# Substitutions in a nanobody against transcription factor E

The target was the HTH TFE/IIEalpha-type domain of transcription factor E from Haloarcula marismortui.

Target sequence: EDPVIQKYLHELVGPKGMPVAAAPPDGEVTDEELAEELGLELNDVRRALFILYENDLATYRRLRDEDSGWLTYLWTFQYEKIP

Starting nanobody, numbered sequentially along the chain: ELQLVESGGGLVQAGGSLTVSCAASGFTSDFSPSGWSRQAPGKERELVAGIDFLGGPYYADTVKGRFTISRDNAKNTLYLQMNSLKPEDTAMYYCAREYLGGGPGSKRYYYWGQGTQVTVSG

Backbone model:
């Protein structure tokens, strides 16, 4: 919403990451859910999330997927930390 | 072509150590989780250890403190160091690596090796 914040996010995640950064969900979301909702490749979503995580704008918790046995990650955006 | 080539399985005495390796080829994503699962006769396959897409290792409670997973990205090789082995660790150990399909909204796929047998006697 704020143009200064939008420019900051664009500089961090680039044009491919901006759809991920621009409309964070209110609660927890998986990377697969984001990729499906945004129509993006999962690897591009993960790159953007990693950049946001490195800048303290996102965090995750791990949850074991009972069906696959692999961990899934529930992401939360923390945009209150943007200067 | 995607391939996972496992090595290092074998017979070991209880209390011993063994390292298994998994060489991957054809995988192009730096963010692909990898891991080891095992399956004992009559049991369901269980995840033993994994490396998440941020590079962080995690372990099943049954092996925590005894097993160490690591990955050498330059060699595209995943390792599992197994110490303090117990007869209960006897299983077929499978290397797995997540593969991301192309295109928007891609689903995860998992590729598995043939498995390497680890047998702990005693």
């Amino acid at each position: 919403e704020d143009p200064v914040i939008q420019k900051y996010l664009h500089e961090l995640v680039g044009p491919k990451g901006m759809p991920v950064a621009a409309a964070p969900p209110d609660g927890e979301v998986t990377d697969e859910e984001l990729a499906e909702e945004l129509g993006l490749e999962l690897n591009d979503v993960r790159r953007a999330l990693f950049i946001l995580y490195e800048n303290d704008l996102a965090t995750y918790r791990r949850l074991r997927d009972e069906d696959s046995g692999w961990l899934t990650y529930l992401w939360t955006f923390q945009y209150e930390k943007i200067p | 072509e995607l391939q996972l080539v496992e090595s290092g399985g074998g017979l070991v005495q209880a209390g011993g150590s063994l390292t298994v390796s998994c060489a991957a080829s054809g995988f192009t994503s730096d963010f692909s989780p990898s891991g080891w699962s095992r399956q004992a006769p009559g049991k369901e396959r269980e995840l033993v250890a994994g490396i998440d897409f941020l590079g962080g290792p995690y372990y099943a409670d049954t092996v925590k403190g005894r097993f160490t997973i690591s990955r050498d990205n330059a060699k595209n090789t995943l390792y599992l160091q197994m110490n303090s082995l117990k007869p209960e660790d006897t299983a077929m150990y499978y290397c797995a690596r997540e593969y991301l399909g192309g295109g928007p909204g891609s689903k995860r796929y998992y590729y598995w090796g043939q498995g390497t047998q680890v047998t702990v006697s005693g």

All structures and binding changes came from computational prediction, not laboratory measurement.

## F to W at position 53, G to T at position 103

With W53 in CDR2 and T103 in CDR3 introduced, predicted affinity held steady. Tryptophan kept phenylalanine's contacts with target R46, Y73 and W75 and hydrogen-bonded to target D31, which lost its salt bridge to binder R108, perhaps an even trade. Position 103 stayed peripheral. The starting design remained the running best.

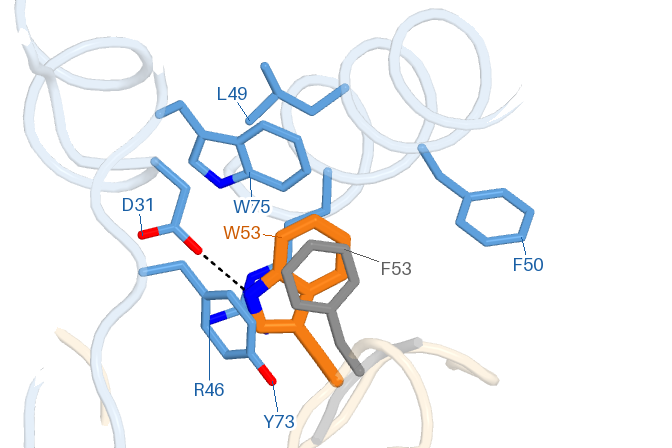
F to W at position 53 (old side chain gray, new orange), with target D31, R46, Y73 and W75 in blue. These views use one predicted model apiece and draw its polar contacts as dashes; only those that persist from model to model count as bonds in the text.

## Y to F at position 58

In the presence of F58 in CDR2, modelled binding appeared unaffected, and the substitution was not kept. Tyrosine had rested against target L71. Its hydroxyl seemed dispensable, although the variant could not be placed reliably.

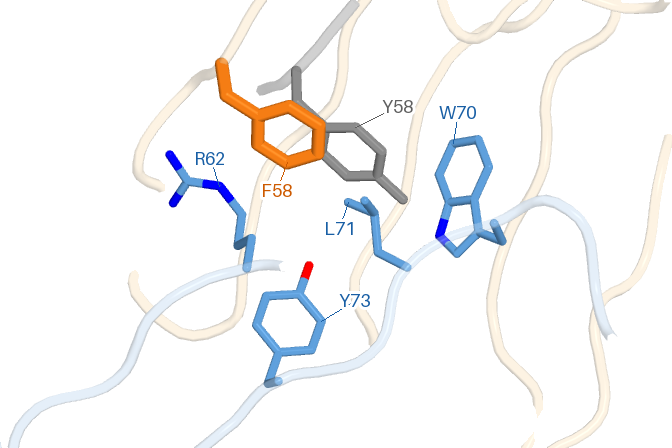
Y to F at position 58, with target R62 and L71.

## L to I at position 100

Had the binder adopted I100 in CDR3, no change in binding would have been expected. Leucine, which stayed, lay against target L42 and N43. Its similarly hydrophobic isomer might have served equally, but the variant's pose was uncertain.

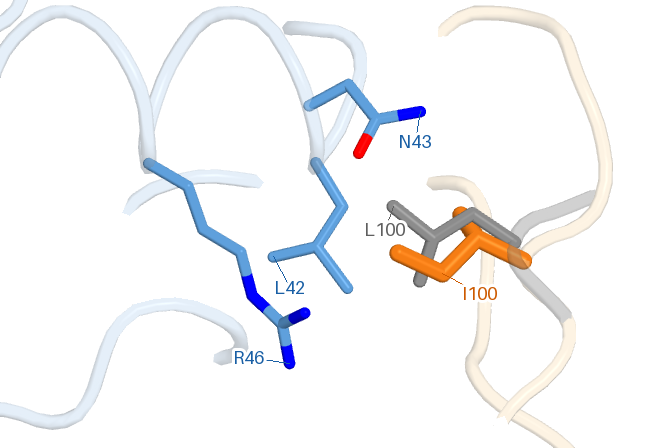
L to I at position 100, with target L42, N43 and R46.

## D to T at position 52, G to F at position 105

Predicted affinity for this pair was classed as compromised, and both were dropped. In CDR2, D52 had formed a salt bridge with target R62; in CDR3, G105 had shared a backbone hydrogen bond with target L40. No dependable pose emerged, leaving lost charge and added bulk as possible causes.

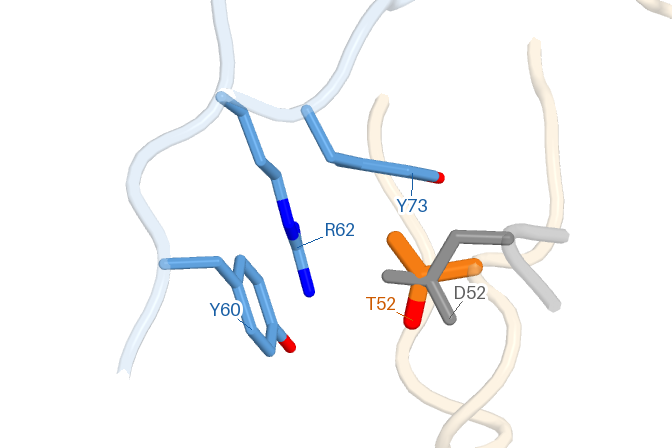
D to T at position 52, overlaid on the earlier pose, with target Y60, R62 and Y73.

## Y to W at position 59, L to Q at position 100

The prediction flagged this variant as probably indistinguishable from the running best. Y59 in CDR2 had only grazed target R64, and tryptophan found no lasting partner. Q100 kept leucine's contact with target L42 but not N43, suggesting some tolerance for a neutral polar residue. Neither was retained.

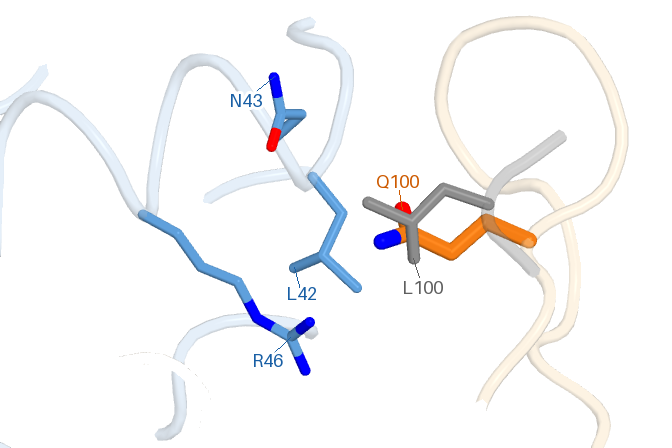
L to Q at position 100, with target L42, N43 and R46.

## E to L at position 98, Y to W at position 110

As a result of these CDR3 substitutions, computed affinity was reduced, and both were discarded. Binder E98 had paired with target R46, while binder Y110 had leaned on target W70. Leucine could not supply that salt bridge, a plausible cause, but the pose was unresolved and neither substitution was isolated.

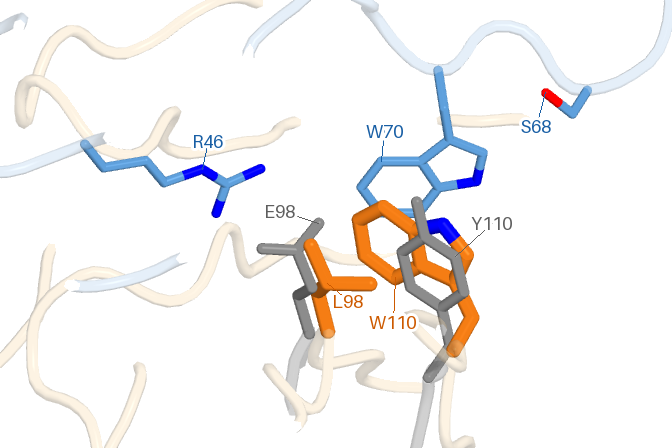
E to L at position 98 and Y to W at position 110, with target R46 and W70.

## F to W at position 53

With W53 introduced alone, predicted affinity stayed level. The indole again hydrogen-bonded to target D31 and touched R46 and W75, but left Y73. Binder K107 and R108 lost salt bridges to target E36 and D31, respectively, possibly cancelling the gain. F53 stayed.

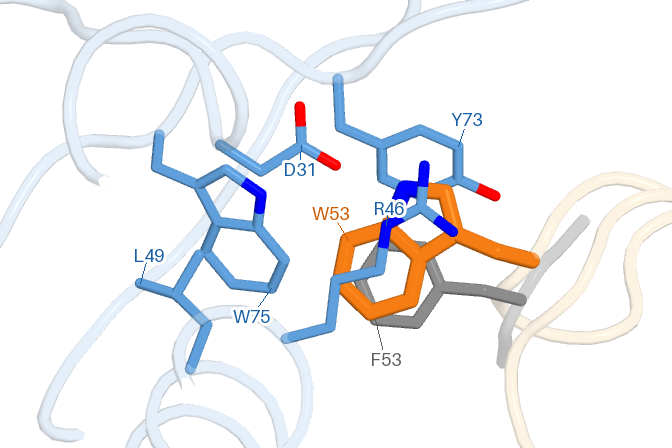
F to W at position 53, with target D31, R46, Y73 and W75.

## P to E at position 33

In the presence of E33 in CDR1, modelled binding appeared enhanced. Proline had scarcely reached target R46, whereas glutamate lay against target W70 and hydrogen-bonded to Y73. Its length and polar tip probably suited these aromatics. Binder F31 also gained contacts with target N43 and R46, although binder S29 and R108 lost their bonds to target N43 and D31. This became the running best.

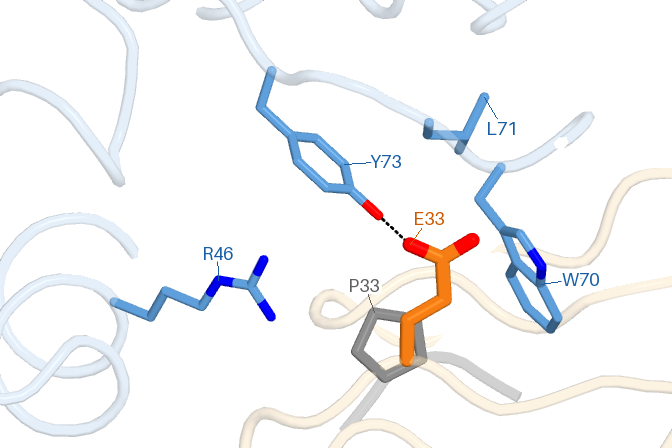
P to E at position 33, with target R46, W70, L71 and Y73.

## Y to F at position 110

Had the binder taken on F110, the predicted result would have been unchanged binding. Either ring rested on target W70, so the hydroxyl apparently contributed little. Y110 stayed.

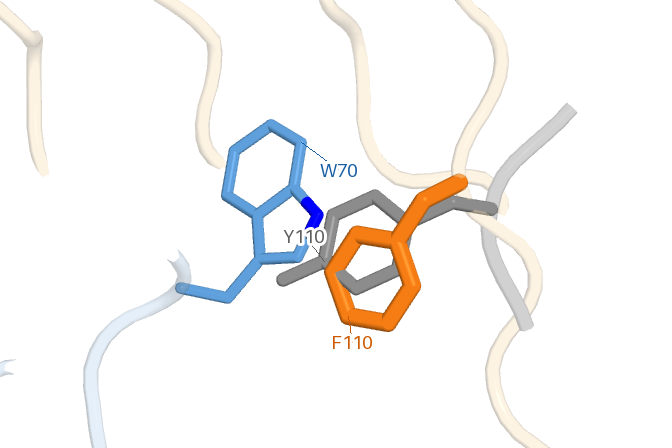
Y to F at position 110, with target W70.

## D to G at position 52, Y to M at position 58, E to L at position 98

This trio fell into the compromised class for predicted affinity and was set aside. It removed the acidic partners of target R62 and R46, plus the ring beside target L71. Lost charge pairing was a reasonable inference, though no trustworthy pose was available to support it.

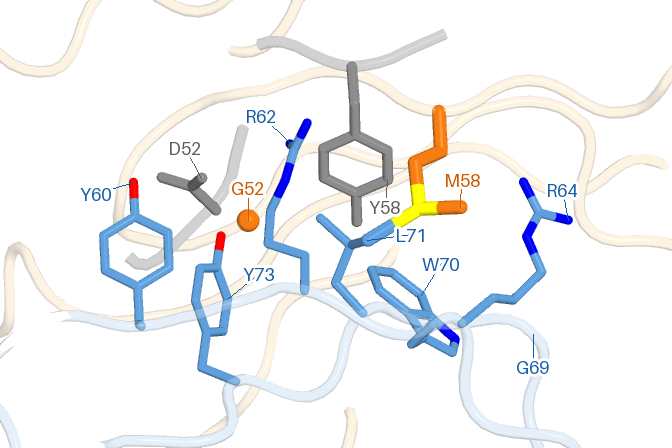
D to G at position 52 and Y to M at position 58, with target R62, L71 and Y73.

## D to I at position 52, L to I at position 54, E to W at position 98

The prediction flagged this variant as probably far looser than the running best, which stood. The same acids gave way to hydrophobic residues, while CDR2's L54, previously against target F50, Y60 and W75, changed its branching. Without a reliable pose, contacts could not explain the size of the drop.

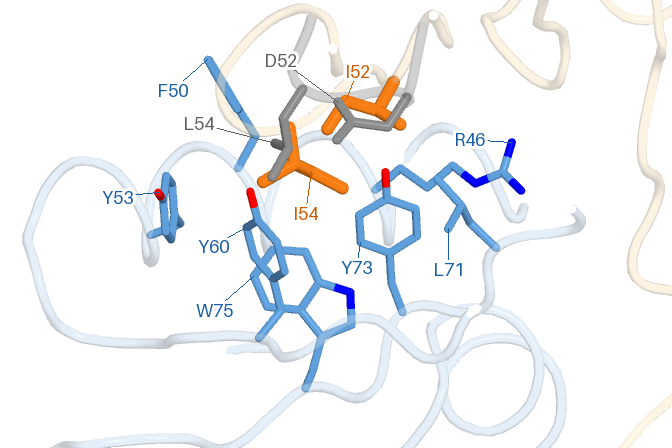
D to I at position 52 and L to I at position 54, with target F50, Y60, Y73 and W75.

## F to R at position 53, L to D at position 100, P to L at position 104

As a result of these substitutions, predicted affinity declined, and none was kept. The variant's placement was uncertain. Arginine may have been repelled by target R46, which phenylalanine had touched, and aspartate may have suited target L42 less than leucine had. CDR3 also lost the proline lying along target G39, L40 and E41.

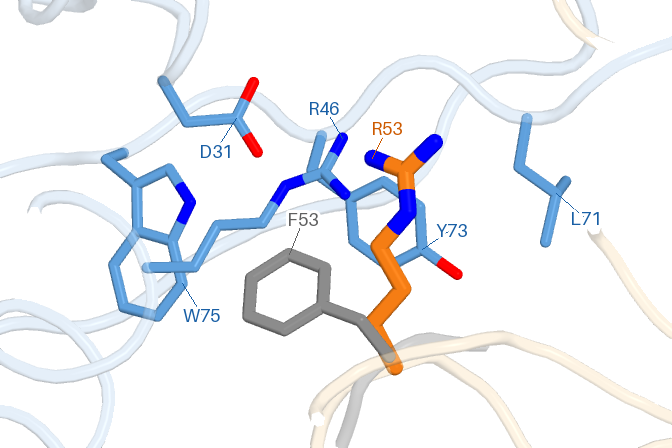
F to R at position 53, with target D31, R46, Y73 and W75.

## G to Y at position 56, L to I at position 100

With Y56 in CDR2 and I100 introduced, predicted affinity rose sharply. Glycine had merely skimmed target R62; tyrosine reached target Y53, which binder L54 now also touched. I100 kept target L42 and exchanged N43 for R46, while binder E33 gained a hydrogen bond to the target L71 backbone. Since I100 alone had been neutral in the starting design, the new aromatic contact seemed the likelier cause, though Y56 was not tested separately. Both entered the running best.

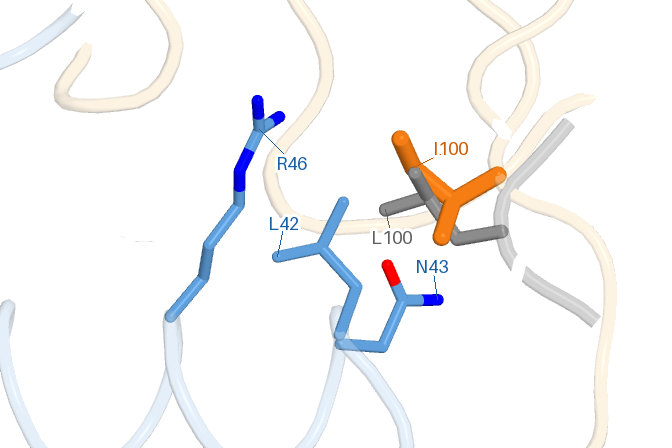
L to I at position 100, with target L42, N43 and R46.

## E to V at position 33, R to D at position 108

In the presence of V33 and D108, modelled binding appeared greatly diminished. Valine still touched target W70 but lost glutamate's hydrogen bonds to target L71 and Y73. In CDR3, R108 had formed a salt bridge with target E32 and bonded to the L71 backbone; aspartate only brushed target L42. Either loss could have mattered, and neither substitution was retained.

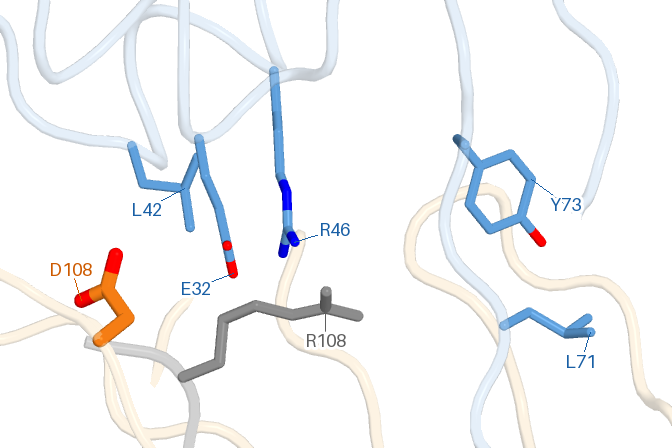
R to D at position 108, with target E32, L42, R46 and L71.

## F to L at position 53, Y to F at position 58

Had the binder adopted L53 and F58, a large loss of binding would have been expected, so the running best stood. Binder positions 53 and 54 both lost target W75, position 58 lost target R62, and binder Y56 left target Y53. F58 had earlier been neutral alone, pointing tentatively to the missing ring at position 53.

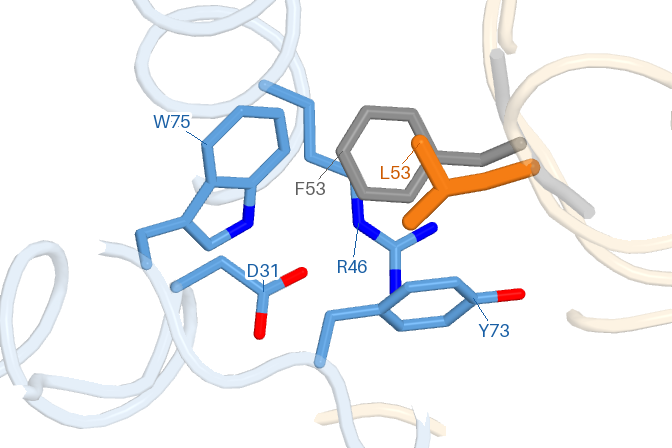
F to L at position 53, with target R46, Y73 and W75.

## Y to F at position 58, P to N at position 104, Y to F at position 110

Predicted affinity for this combination was classed as improved, and it became the running best. F58 kept target L71 and shifted from R62 to R64, while F110 stayed on target W70. N104 traded proline's contact with target G39 for a backbone hydrogen bond to target E41, and binder G105 bonded to the target L42 backbone in place of binder S106. Each phenylalanine had been neutral in earlier designs, so the CDR3 bonding may have helped, but N104 was not isolated.

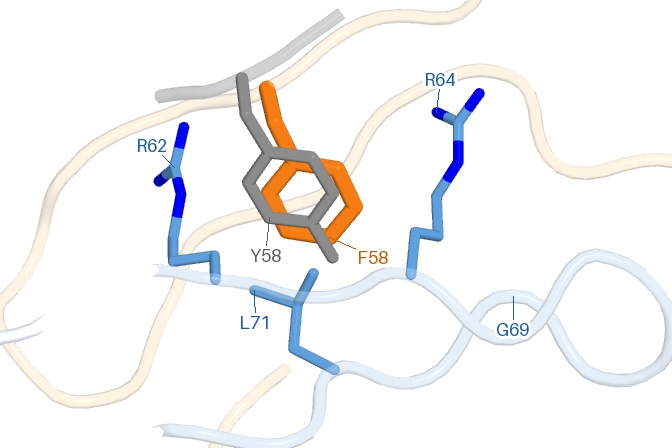
Y to F at position 58, with target R62, R64 and L71.

## F to I at position 58

The prediction flagged I58 as probably much looser than the running best, and F58 stayed. Isoleucine retained target L71 but swapped R64 for R62, while binder E33 lost its bond to the target L71 backbone. A flat ring here may have supported the neighbouring contacts better than a branched chain.

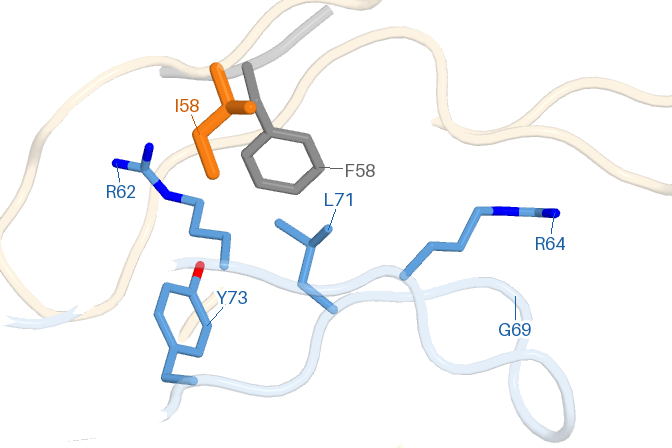
F to I at position 58, with target R62, R64, L71 and Y73.

## The resulting design

The overall best carried E33, Y56, F58, I100, N104 and F110. It had a confidently modelled interface and was predicted to bind far better than the start.

Final sequence: ELQLVESGGGLVQAGGSLTVSCAASGFTSDFSESGWSRQAPGKERELVAGIDFLGYPFYADTVKGRFTISRDNAKNTLYLQMNSLKPEDTAMYYCAREYIGGGNGSKRYFYWGQGTQVTVSG

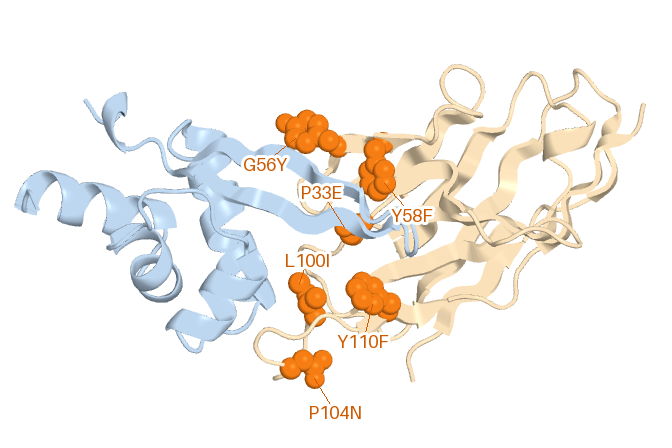
The final complex, target pale blue and binder pale orange, with substituted side chains as orange spheres.

## What the predictions favored

The predictions favored aromatic and hydrophobic side chains over the target's aromatic-rich surface: binder F31, L54 and Y56 around target F50 and Y53, F or W at position 53 against target W75, and F or Y at positions 58 and 110 against target L71 and W70. Position 100 accepted L, I or Q beside target L42.

Among polar contacts, they favored binder E33 bonding to target Y73 and L71, and backbone hydrogen bonds from binder positions 103 to 105 to target E41 and L42. Binder D52, E98 and R108 complemented target R62, R46 and E32, respectively, although these charges were only ever changed alongside other positions.

The clearest thing to avoid was replacing the ring at position 58 with isoleucine. Combinations that removed those salt bridges or the ring at position 53 were also consistently predicted to weaken binding.